Side-chain changes in a minibinder against a GIY-YIG domain-containing protein

A helical phenylalanine, set among other aromatic side chains beside an exposed strand edge, marked the binding site on the target, a GIY-YIG domain-containing protein. All structures and binding effects described here were computed, and none was measured.

Target sequence, possibly one domain of the protein: MHYVYLIKSIHFPEIFYVGYTTNLEQRLKTHNKGGSTFTQEFRPWEPVVILCFADEKKAKEFEGYLKTQSGRAFAKKRFW

Starting minibinder, 77 residues: PLEKELEEIKEKYGLPTPFSDNVFIIIGGKIFMALITFDGELLSEYIPPNATEEEIKRFEELVDAFRKEFKDKFGNQ

Modelled complex:
Amino acid sequence: MHYVYLIKSIHFPEIFYVGYTTNLEQRLKTHNKGGSTFTQEFRPWEPVVILCFADEKKAKEFEGYLKTQSGRAFAKKRFW
Amino acid sequence: PLEKELEEIKEKYGLPTPFSDNVFIIIGGKIFMALITFDGELLSEYIPPNATEEEIKRFEELVDAFRKEFKDKFGNQ
């Protein structure tokens, strides 16, 4: 399955991150252990929305949208 | 345990179709699900049995937002 996820920083509630993975639990564990520079700085994270796509192309297309200015505005308005 | 829980909900309340995708929304620590086509049609939903009226209303508002966004971004034909 192809997951696009929105996670929110627990301690910095205005900070969110959009990502893509085929292994959701491992990826979320990595973010909370400090696997990347940005997500390490704002850990811990909690999931807000998880999108499960059957089609990789559509998943990556929607992830790309959510990372644009318009997509981030949509997510911020609806979930923050 | 999160991915297993999502797959269980998907199996029970999702349709096995290449045209539909599952949207899981976490509200109040509870997992809700909507199965939304790329044309913005709502095919199925899962509301956890202990959901409050406020959580259900919030879920419905978010589903409507995703239906519109899917239609706007993937809707064609």

That phenylalanine, target F62, lay beneath the binder's second helix, together with target Y65, F74 and F79. The binder's first strand paired with the target strand from V48 to C52, and its first helix rested against target Y3 and I50. Each candidate was made from the reference, the best design up to that point, and compared with it. A change was carried forward only where stated. All changes refer to binder positions.

(1) I26S replaced a first-strand isoleucine that lay against target P47, V48 and I50 and shared a backbone hydrogen bond with V48. As a result, predicted affinity decreased. Serine kept the hydrogen bond and the contact with V48 but no longer reached P47 or I50. Strand pairing here probably needed the support of a nonpolar side chain.

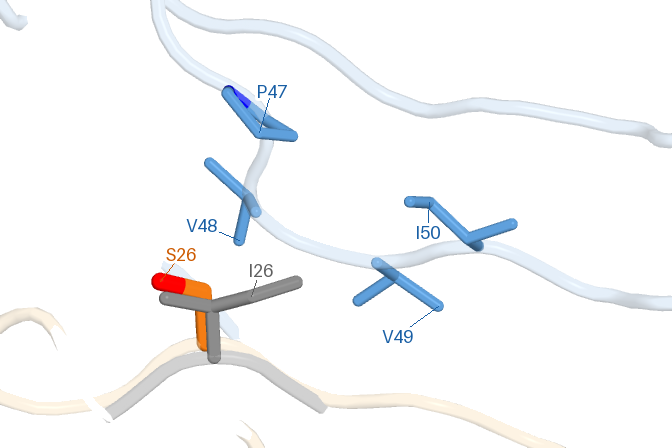
Binder change I26S, with the old side chain in gray, the new one in orange and target P47, V48, V49 and I50 in blue. Dashes in these pictures mark polar contacts in a single prediction; the description keeps to bonds found in a majority of the models.

(2) F66P altered a second-helix residue nestled among target V49, L51, F62, F74 and F79. Computed affinity for the target worsened. Proline touched only F79 of that group. The likely cost was a largely vacated hydrophobic pocket, perhaps compounded by proline's inability to donate a backbone hydrogen bond within the helix.

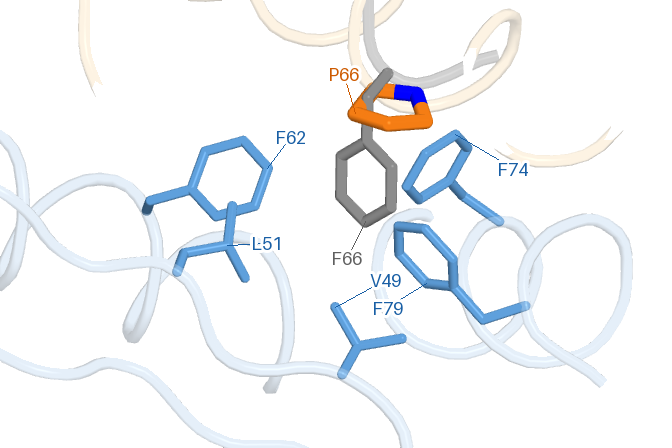
F66P beside target V49, L51, F62, F74 and F79.

(3) F74N removed a ring near the end of the second helix that met target F53, K58, E61 and F62. With this change, affinity was expected to fall. Asparagine made no lasting contact, and binder E69 and F70 lost touch with target F62 and F53, respectively. A short polar group apparently could not cover this patch or support its neighbours.

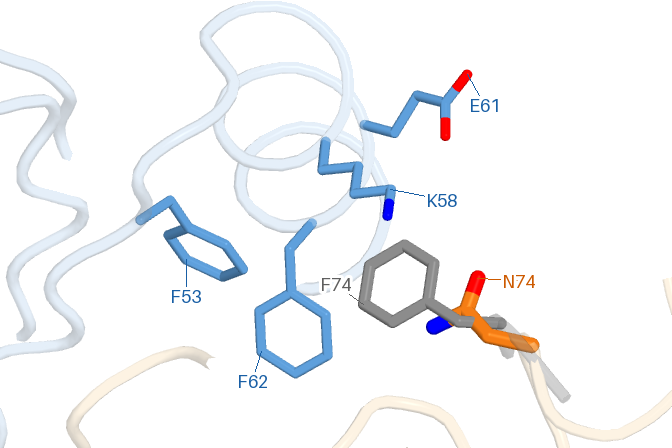
F74N with target F53, K58, E61 and F62.

(4) F74Y added a hydroxyl to the same ring, again starting from contacts with target F53, K58, E61 and F62. Modelled affinity declined as a result. Tyrosine stayed against K58 and F62 and hydrogen-bonded to their backbone, but left F53 and E61. Accommodating the hydroxyl may have shifted the ring, costing more in packing than the new bonds returned.

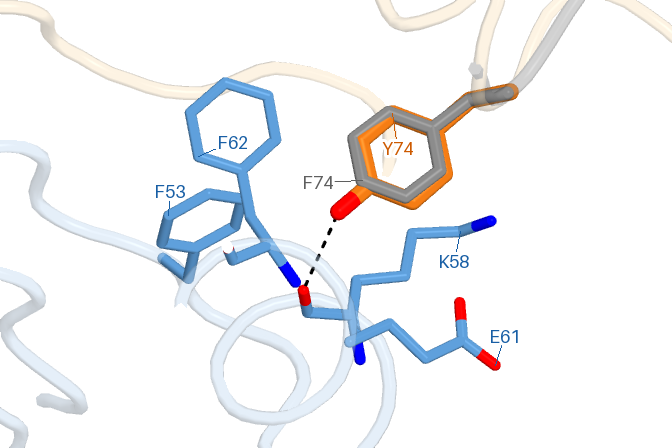
F74Y with target F53, K58, E61 and F62.

(5) V23Y enlarged a first-strand valine that rested on target L51. Predicted affinity worsened. Tyrosine still touched L51 and found no further partner, while binder F70 lost its own contact with that leucine. The larger ring probably crowded the space where the binder's strand and helix converged on the target.

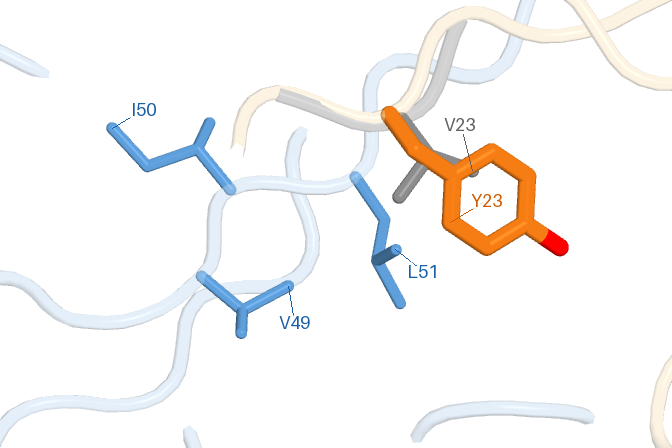
V23Y along target V49, I50 and L51.

(6) R58Y exchanged a second-helix arginine that hydrogen-bonded to the backbone of target R78. With tyrosine there, affinity was expected to stay about the same. The new residue also bonded to the R78 backbone, suggesting that this interaction did not require a positive charge.

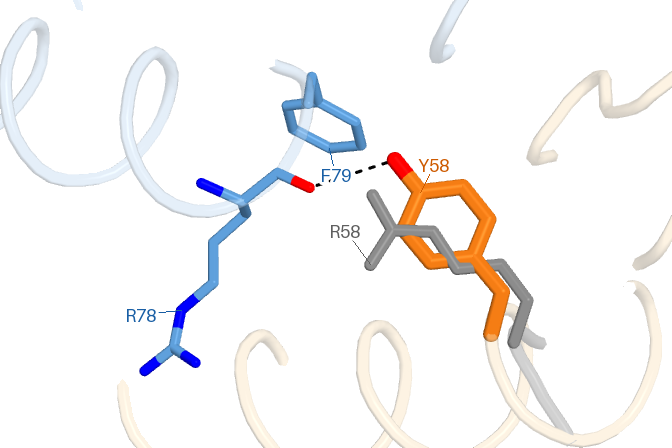
R58Y near target R78 and F79.

(7) A65K lengthened a second-helix alanine that sat against target F74 and R78. As a result, predicted affinity dropped sharply. Lysine retained both partners, so the contacts alone did not explain the loss. A long, positively charged side chain may have been a poor fit for a tight space beside the target arginine.

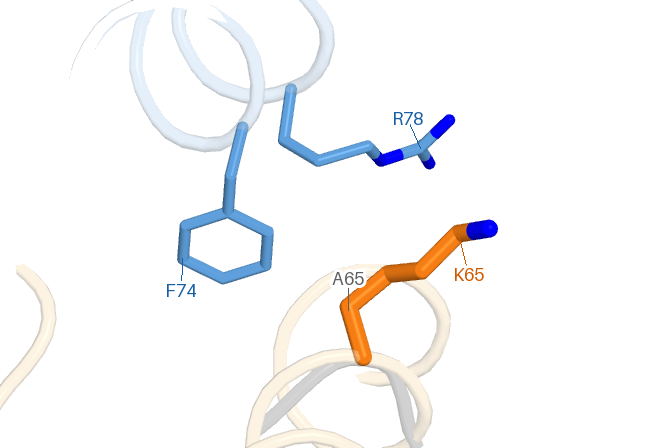
A65K against target F74 and R78.

(8) I25W replaced a first-strand isoleucine that only grazed target V48. Computed affinity worsened. Tryptophan settled against target V49, and binder R58 reached target W80, but binder A65 parted from target F74 and binder E69 from target F62. The bulky indole may have gained its contact by displacing the second helix.

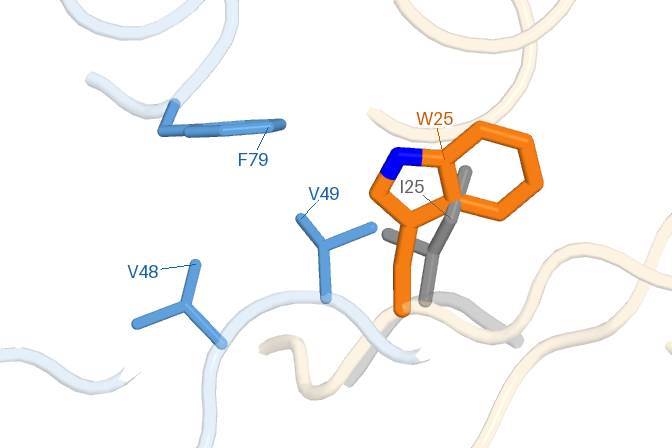
I25W near target V48, V49 and F79.

(9) F66W enlarged the ring that occupied the pocket of target V49, L51, F62, F74 and F79. In this case, affinity was expected to decrease. Tryptophan kept those partners and added target L66, yet binder F70 lost target L51 and F53, and binder E69 lost target F62. The pocket was probably overfilled, so that one residue touched more while its neighbours touched less.

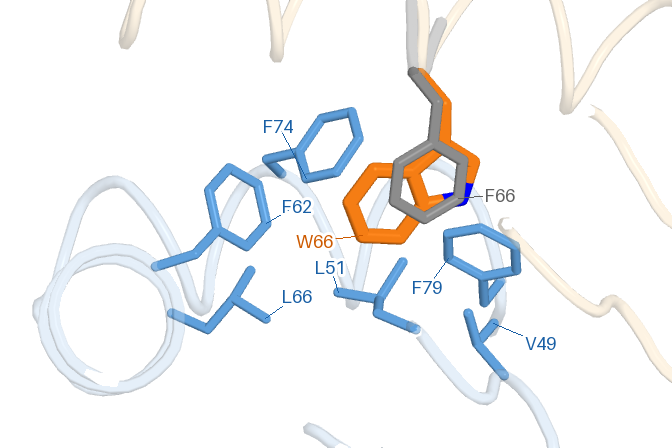
F66W among target V49, L51, F62, L66, F74 and F79.

(10) N22V changed a first-strand asparagine whose backbone paired with that of target C52. Following the change, modelled affinity held roughly steady. Valine preserved the hydrogen bond. Because this link ran through the main chain, a side chain well suited to strands could presumably be substituted with little consequence.

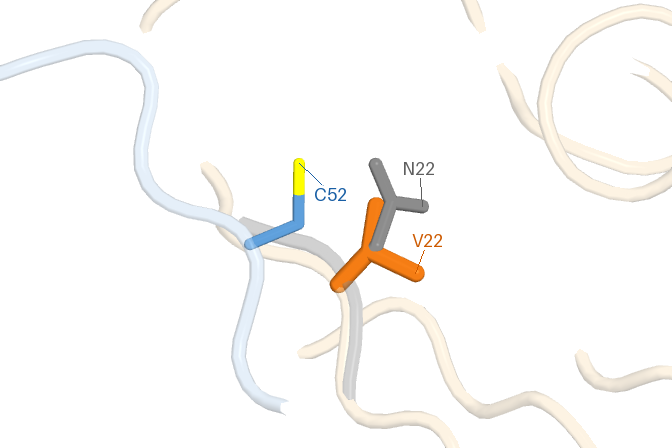
N22V opposite target C52.

(11) E69Y replaced a second-helix glutamate that lay against target F62, Y65 and F74 and hydrogen-bonded to Y65. Predicted affinity worsened. Tyrosine lost that bond and the contact with target F74, while binder F66, F70 and F74 separated from target F74, F62 and F53, respectively. Glutamate seemed to supply a polar partner slim enough to leave the surrounding rings in place.

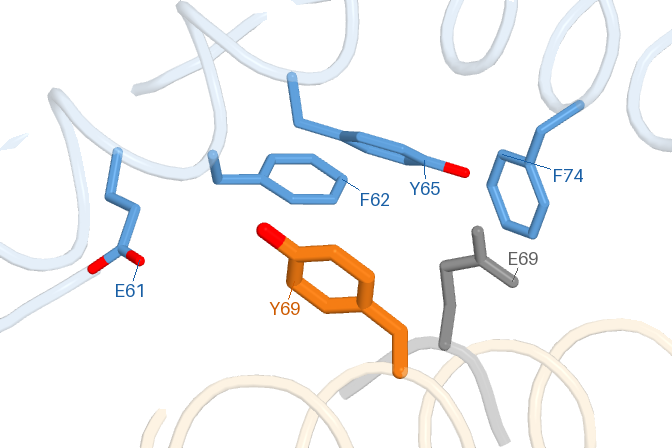
E69Y with target E61, F62, Y65 and F74.

(12) A65P substituted proline for the alanine adjoining target F74 and R78. With this change, binding was expected to weaken. Both contacts persisted, and others appeared, including binder K73 with target F62, so lost packing was not an evident cause. Proline probably strained the helix. Taken with A65K, the result suggested a need for a residue both small and comfortable in a helix.

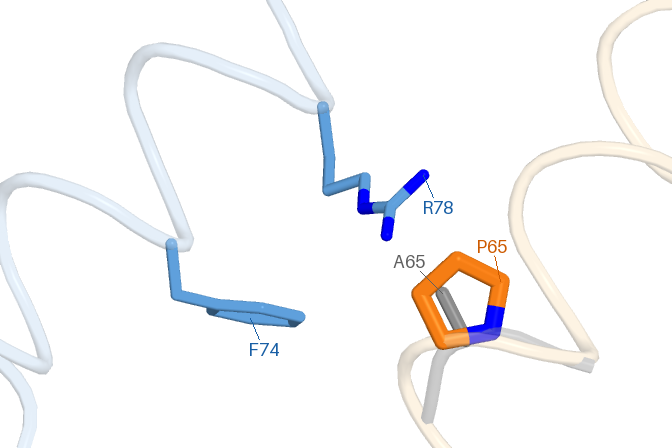
A65P against target F74 and R78.

(13) K73F exchanged a second-helix lysine whose only partner was target Y65. As a result, predicted affinity rose greatly, and this candidate became the reference. Phenylalanine spanned target E61, F62 and Y65, and binder loop residue P16 came against target C52, F53 and A54. Binder A65 lost target F74, and binder F66 and E69 lost target F62. Covering the aromatic patch with a ring instead of a flexible, charged chain probably outweighed those losses.

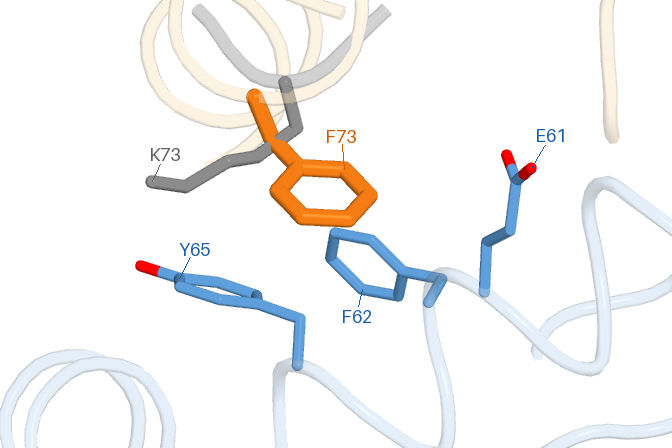
K73F beside target E61, F62 and Y65.

(14) D21A, made with K73F in place, shortened a first-strand aspartate that touched target F53. Computed affinity improved, and K73F/D21A became the reference. Alanine kept the F53 contact, and binder E3 gained one with target L24. The local contacts offered no clear explanation, but removing a carboxylate may have lowered the cost of excluding water beside the aromatic ring.

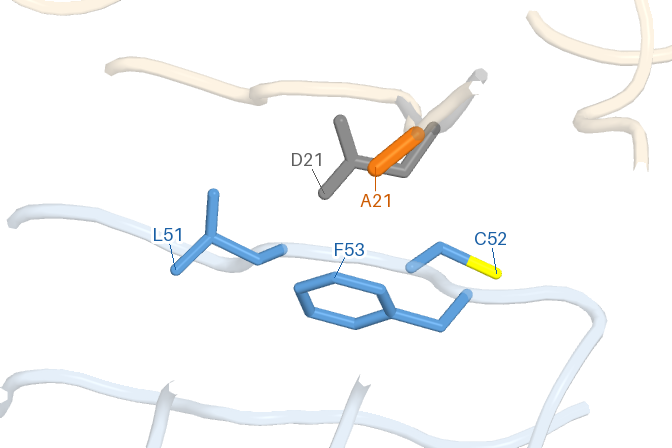
D21A near target L51, C52 and F53.

(15) F70I replaced a second-helix phenylalanine that, in this reference, touched only target F62. With isoleucine there, affinity was expected to remain about level. The contact with F62 survived, suggesting that a branched aliphatic group could provide the necessary nonpolar surface about as well as a ring.

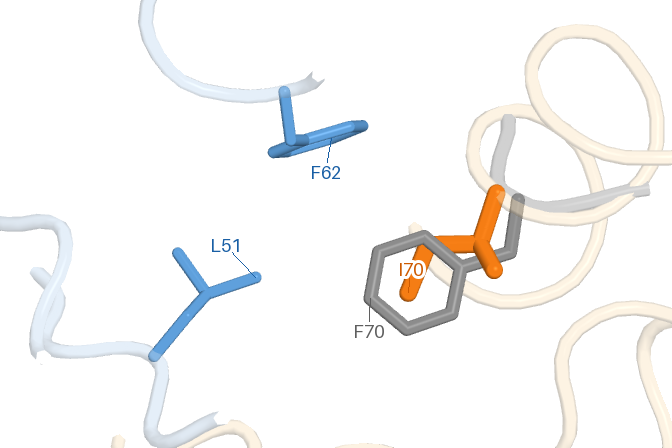
F70I with target L51 and F62.

(16) F66M altered the pocket phenylalanine, which in this reference again met target F62 as well as V49, L51, F74 and F79. After the change, predicted affinity was essentially maintained. Methionine kept the aromatic partners but not V49 or L51. Its flexible, nonpolar chain probably filled enough of the pocket without the distortion of proline or the bulk of tryptophan, although those had been tried on the starting design.

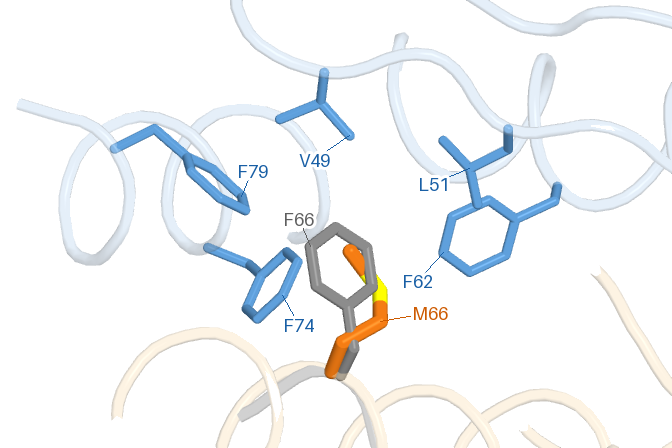
F66M among target V49, L51, F62, F74 and F79.

(17) I26V trimmed the isoleucine that now rested on target P47 and remained backbone-paired with target V48. Modelled affinity was little changed. Valine kept both interactions and also leaned on V48, while binder E3 lost target L24. Unlike serine, it retained a branched hydrocarbon side chain, which appeared sufficient at this end of the strand.

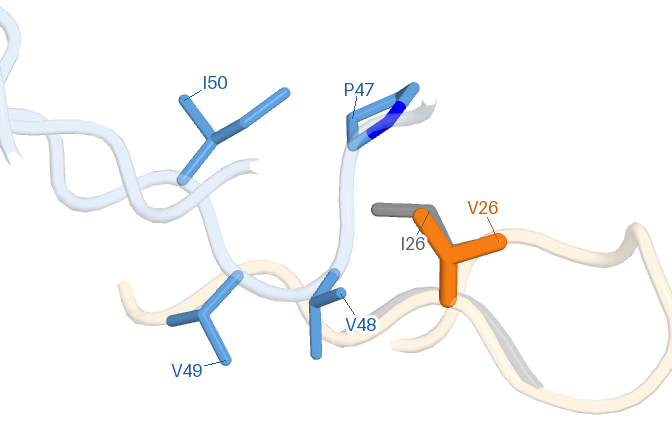
I26V along target P47, V48, V49 and I50.

The best design overall was candidate 14, carrying K73F/D21A. It was predicted to bind far better than the starting design, and its interface was modelled with confidence.

Final sequence: PLEKELEEIKEKYGLPTPFSANVFIIIGGKIFMALITFDGELLSEYIPPNATEEEIKRFEELVDAFRKEFKDFFGNQ

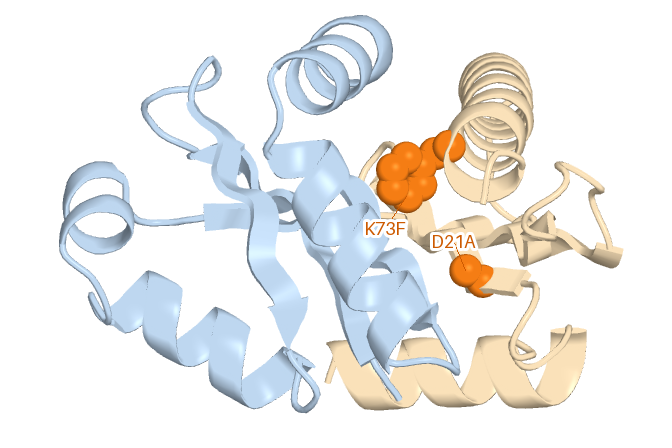
The whole final complex, with the target in pale blue, the binder in pale orange and the side chains changed by K73F/D21A as orange spheres.

The predictions favored a binder that paired with the target's exposed strand and covered the adjoining aromatic surface with a helix. Binder positions 22, 24 and 26 supplied backbone hydrogen bonds to target C52, I50 and V48. Position 22 accepted asparagine or valine, whereas 26 did best with a branched nonpolar residue. Alanine was preferred to aspartate at binder position 21, beside target F53.

On the binder's helix, the predictions favored phenylalanine at 73, across target E61, F62 and Y65, and at 74, against target F53, K58 and F62. Binder position 66 suited phenylalanine or methionine, and 70 phenylalanine or isoleucine. Alanine was preferred at 65 and a glutamate bonded to target Y65 at 69, while 58 accepted either hydrogen-bond donor tried. The predictions disfavored proline at binder positions 65 and 66, lysine at 65, polar groups at 26 and 74, and large rings introduced at 23, 25, 66 or 69, where added bulk repeatedly came with lost contacts nearby.